# Recognizing a Helical Face of Acylphosphatase

A tryptophan projects from a helix of the acylphosphatase from a Planctomycetaceae bacterium, offering a broad aromatic surface among alanines and glutamates. An 85-residue helical minibinder is modelled against this face. Every statement about binding here comes from calculations on computed structures, with no experimental measurement behind it.

Target sequence: MTNSKKAMNVIRNRVIFTGRVQGVGFRYATNMQARSYRVGGYVRNLQDGTVELVIEGEREEVAWFIASVQERMTGVIKETNKTIEVASGEFAEFSVLY

Starting binder: MSAEEILRRQEELLAEAAEDPEDVRAFRRLAEKYPELIASVLAVDPEDVERFTEEVLKLRRAMSDEEFRAFRRAYRILREALRAR

The tryptophan is target W64, and binder V56, F68, R72, Y75 and R76 gather around it. The binder's helix 4 runs from target R59 and I84 to target E71, while helix 5 pairs arginines with target E58, E60 and E61. Each candidate is made from the best design so far, called the parent, and compared with it. All substitutions are in the binder.

## 1. F71M

F71M is predicted to be strongly deleterious and is dropped. In helix 5, F71 has no persistent target contact, whereas methionine reaches target W64. Meanwhile, binder R76 leaves that tryptophan and binder R60 loses its hydrogen bond to target S68. The phenylalanine may support the interface indirectly, by holding the binder's helices in position.

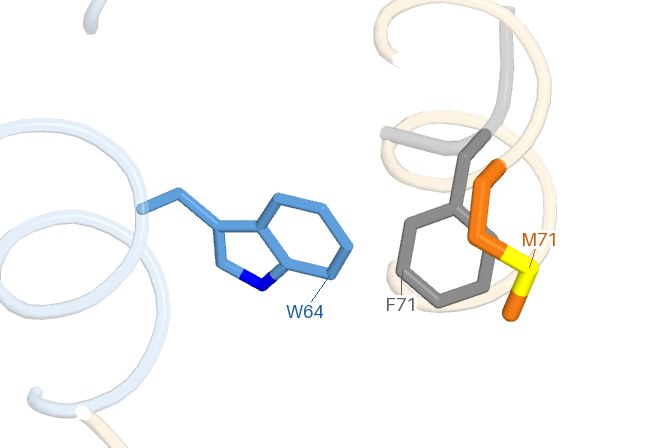
F71M beside target W64, with the old side chain gray, the new one orange and the target blue. Here and below, any dashes link polar atoms that lie close in one sampled model; the description keeps to bonds found in a majority of the models.

## 2. R79L

R79L is predicted to be beneficial, and this candidate becomes the parent. The helix 5 arginine forms a salt bridge with target E60; leucine instead rests against the same glutamate. An exposed ion pair must compete with water, so a compact nonpolar group on the glutamate's carbon chain may be the better bargain.

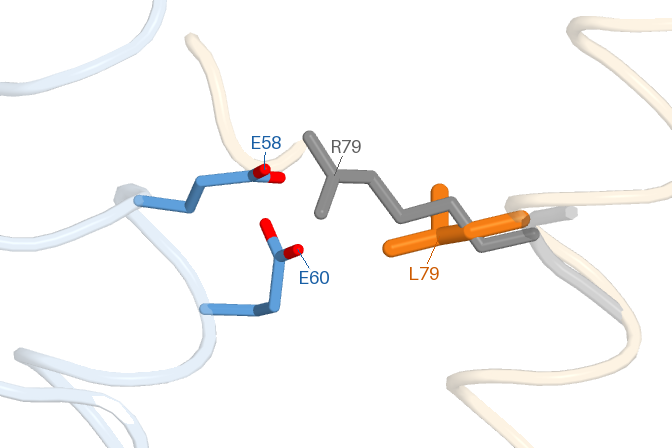
R79L with target E58 and E60.

## 3. F68L+R76W

With F68L+R76W, the design is far less likely to bind, by the model, and the parent stays. Both original helix 5 residues touch target W64, and R76 also pairs with target E61. The candidate cannot be placed reliably on the target, so its contacts are unknown and neither substitution can be blamed alone.

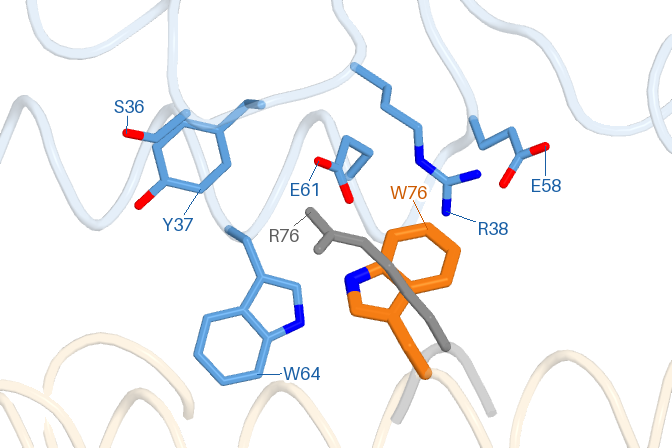
R76W among target S36, Y37, R38, E58, E61 and W64.

## 4. V49R+F52Y

The helix 4 pair V49R+F52Y is predicted to be neutral and is not kept. Arginine retains valine's contact with target I84 and reaches target I11, but brings positive charge near target R59. Tyrosine preserves the ring's contacts with target E60 and A63 and adds a hydrogen bond to target W64. Gains and costs may cancel, though the pair does not separate them.

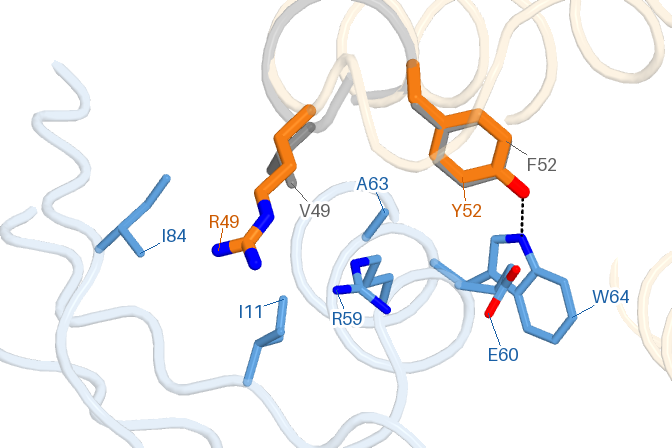
V49R+F52Y with target I11, R59, E60, A63, W64 and I84.

## 5. F68N

F68N is predicted to be severely damaging and is discarded. Asparagine still touches target W64 from helix 5, but a small polar amide is probably a poor replacement for a phenyl ring against an indole. The change also spreads to helix 4, where binder R60 loses contact with target S68 and E71.

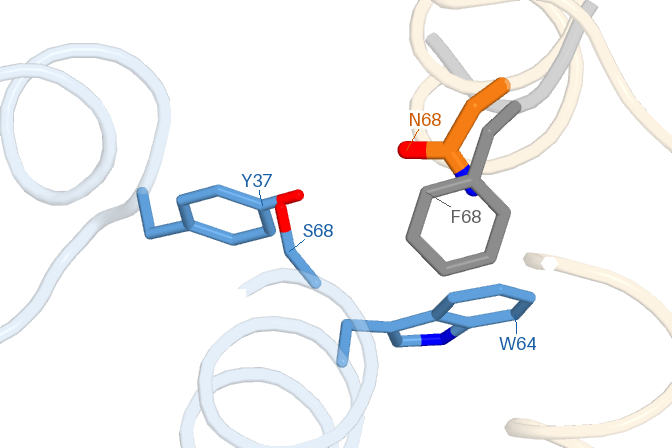
F68N with target Y37, W64 and S68.

## 6. L79M

L79M is predicted to be tolerated, without gain, so leucine remains. Methionine only grazes target E60, against which leucine sits. The backbone at binder D45 and P46 gains hydrogen bonds to target R59, while binder R60 and R72 lose theirs to target S68 and S36, respectively. These shifts apparently balance.

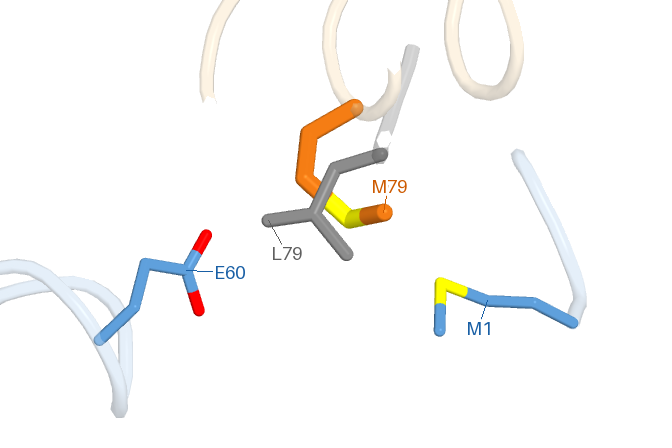
L79M with target M1 and E60.

## 7. R76S

By the model, R76S leaves the design about as likely to bind, and the parent stands. Serine gives up the arginine's salt bridge to target E61 and its contacts with target R38 and W64. It also removes a positive charge from beside target R38, a relief that may offset those losses.

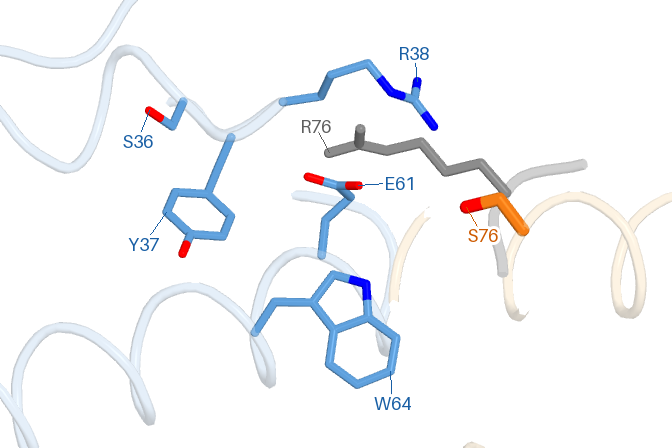
R76S with target S36, Y37, R38, E61 and W64.

## 8. R60Y+R61Q

Together, R60Y+R61Q are predicted to be highly deleterious, and neither is kept. In helix 4, tyrosine still meets target S68 and E71 but lacks the arginine's hydrogen bond to S68 and its contact with target A67. Glutamine scarcely reaches target E71, with which binder R61 forms a salt bridge. Removing positive charge near this glutamate is a plausible cause, although each substitution's share is unknown.

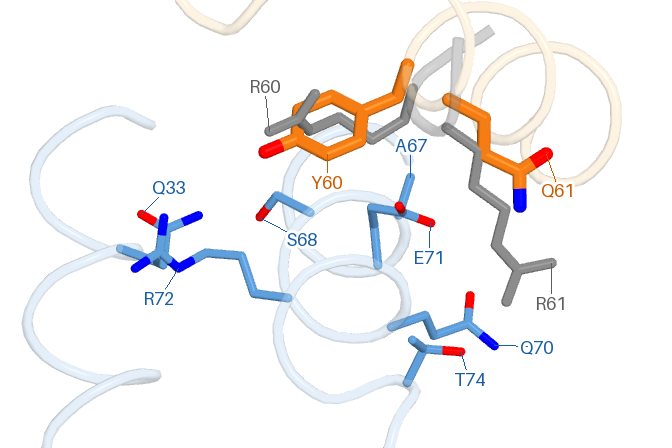
R60Y+R61Q with target residues including A67, S68, Q70 and E71.

## 9. E80W

E80W is predicted to be neutral and is not carried forward. The helix 5 glutamate only brushes target R38, and tryptophan finds no lasting partner. A large hydrophobic side chain seems to offer little at this edge of the interface.

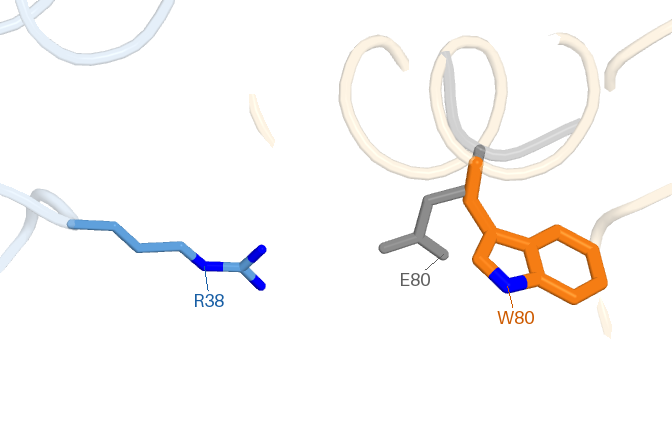
E80W with target R38.

## 10. F68Y

The substitution F68Y is predicted to be tolerated but does not displace the parent. Tyrosine keeps an aromatic ring on target W64, hydrogen-bonds to its backbone and touches target Y37, while binder R60 loses its hydrogen bond to target S68. Set beside F68N, this suggests that the ring is what matters, and that a polar group is acceptable when attached to it.

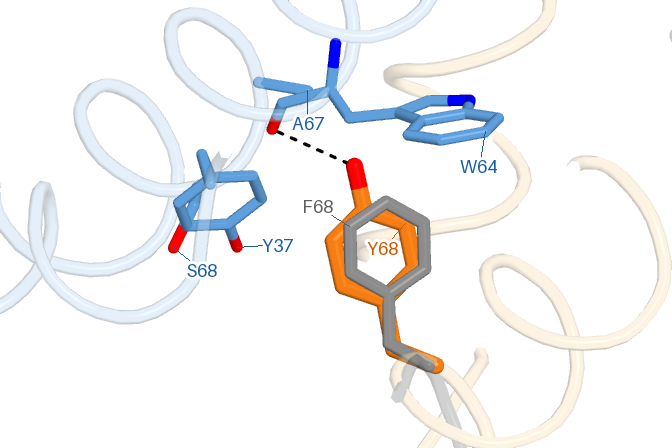
F68Y with target Y37, W64, A67 and S68.

## 11. V56F

V56F makes the design less likely to bind, by the model, so valine stays. Either side chain meets target W64 from helix 4, but with phenylalanine present, binder F52 takes over from binder V49 against target R59. The larger ring may crowd an already filled space and shift the helix.

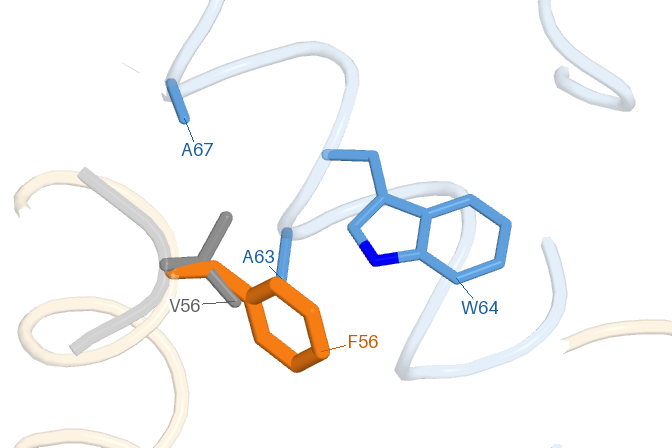
V56F with target A63, W64 and A67.

## 12. R60M

R60M is predicted to be strongly damaging and is set aside. Methionine lies along target A67, S68 and E71 as arginine does, but has neither its charge nor its hydrogen bond to S68. Helix 4 also loses contacts with target Q70 and I84. Since that hydrogen bond disappears harmlessly with L79M and F68Y, positive charge near target E71 may be the more important loss.

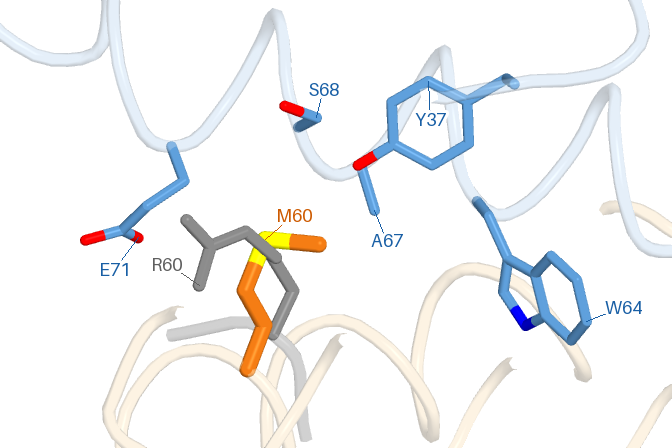
R60M with target Y37, W64, A67, S68 and E71.

## 13. A31V+R60D

The candidate carrying A31V+R60D is much less likely to bind, by the model, and is dropped. Position 31, in helix 2, has no regular target contact as either residue. Aspartate hardly reaches target A67, S68 and E71, and puts negative charge near the glutamate. This fits the other replacements of binder R60, although an effect of A31V on the fold cannot be excluded.

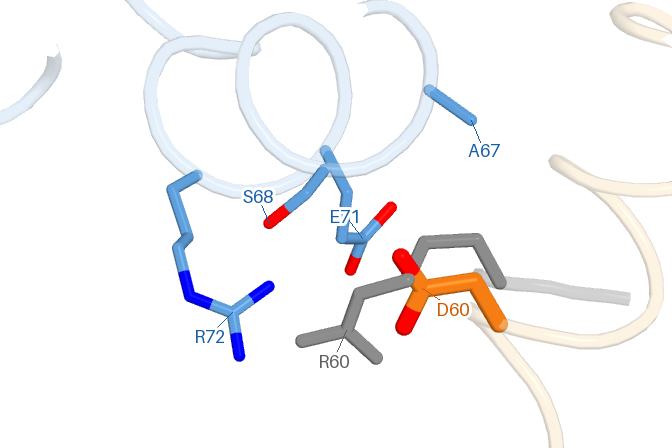
R60D with target A67, S68, E71 and R72.

## 14. F52V

F52V is predicted to be sharply deleterious, leaving the parent in place. Phenylalanine spans target E60 and A63, while valine reaches only A63. Binder V49 leaves target I84, and binder R60 leaves target A67. New contacts from binder T53 do not compensate, suggesting that the ring helps seat all of helix 4.

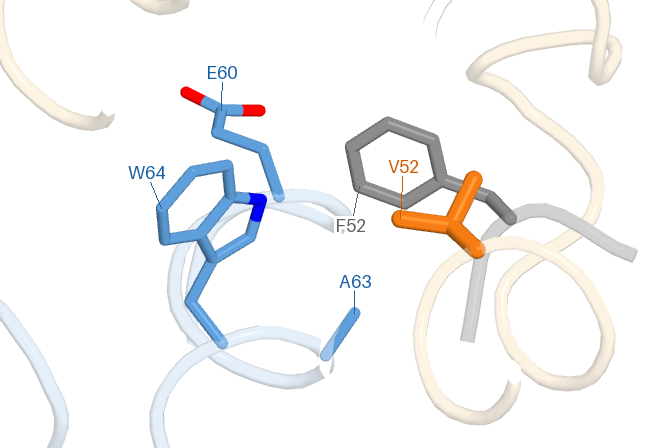
F52V with target E60, A63 and W64.

## 15. L57K+R76F

L57K+R76F is predicted to be very damaging and goes no further. Lysine keeps leucine's contacts with target A67 and Q70, while phenylalanine trades the salt bridge to target E61 for packing against target E60, E61 and W64. Binder R60 loosens its hold on target A67 and S68. Given the tolerance of R76S, a partly buried lysine or the new ring's bulk seems a likelier cause than the missing salt bridge, but neither is isolated.

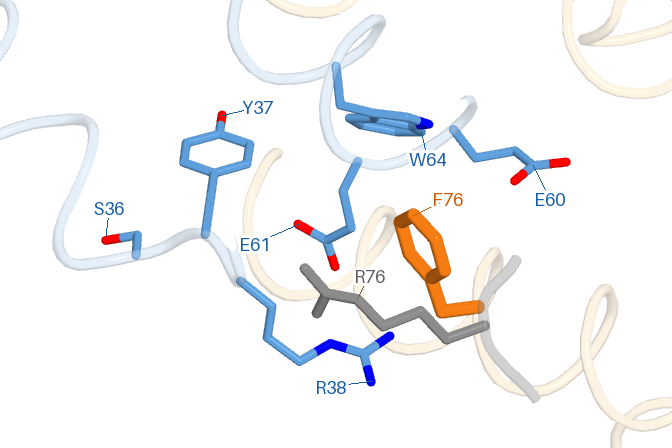
R76F with target S36, Y37, R38, E60, E61 and W64.

## 16. V49E

V49E is predicted to be advantageous and gives the new parent. Early in helix 4, valine simply rests against target R59 and I84. Glutamate keeps the I84 contact, forms salt bridges with target R59 and K82, and hydrogen-bonds to target N13. It appears to satisfy polar groups that valine cannot engage.

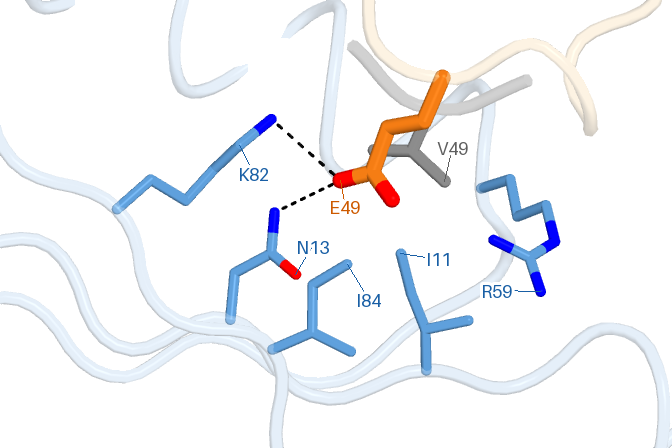
V49E with target I11, N13, R59, K82 and I84.

## 17. E49Y+T53S

With E49Y+T53S, the design is more likely to bind, by the model, and both substitutions are kept. Tyrosine gives up the salt bridges but retains a hydrogen bond to target N13 and spreads across target I11, N13, R59, A63 and I84. Serine, like threonine, only skims target A63 and K82. Broader packing is a reasonable explanation, but the credit belongs to the pair.

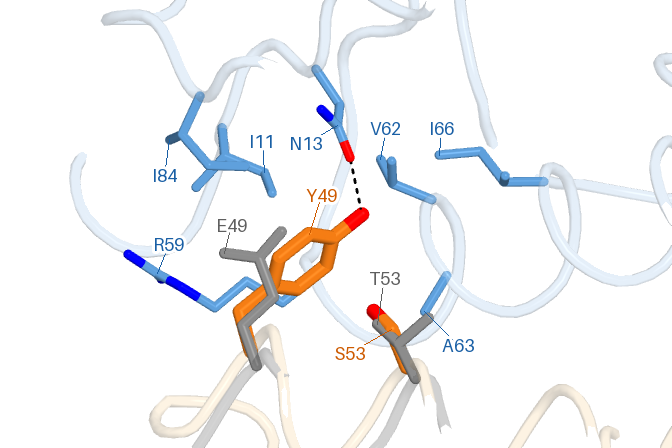
E49Y+T53S with target I11, N13, R59, V62, A63, I66 and I84.

## The resulting design

The best design overall carries V49Y+T53S+R79L relative to the start. By the model it is far more likely to bind than the starting binder, and its interface is predicted with confidence.

Final binder: MSAEEILRRQEELLAEAAEDPEDVRAFRRLAEKYPELIASVLAVDPEDYERFSEEVLKLRRAMSDEEFRAFRRAYRILLEALRAR

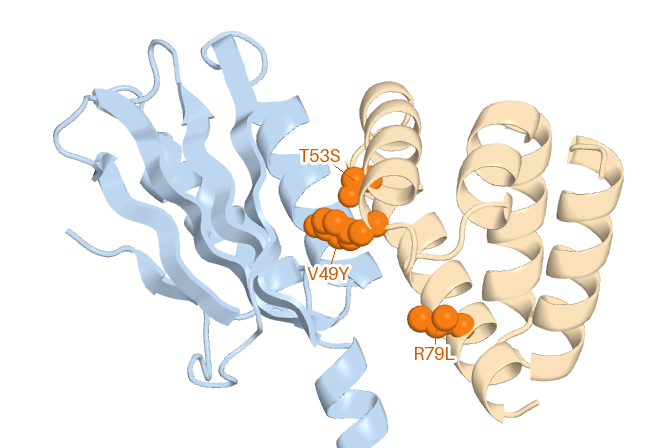
The whole final complex, with the target pale blue, the binder pale orange and side chains that differ from the start as orange spheres.

## What this target wants from a binder

Around target W64, the predictions favor an aromatic ring at binder position 68 and a compact valine at 56, with phenylalanine retained at 71, probably as support. Along helix 4, they favor an aromatic residue at 52, over target E60 and A63, and arginine at 60, across target A67, S68 and E71. Binder L57 and R61 are prudent to keep, although each is changed only in a pair.

At binder position 49, the favored designs hydrogen-bond to target N13, using glutamate or, better still alongside S53, tyrosine. At binder position 79, leucine is preferred to arginine and methionine does about as well. Serine at 76 and tryptophan at 80 make little difference.

The predictions argue against shrinking the binder's rings at 52 and 68, putting a bulky ring at 56, or replacing the arginine at 60, even with a side chain that covers the same target residues.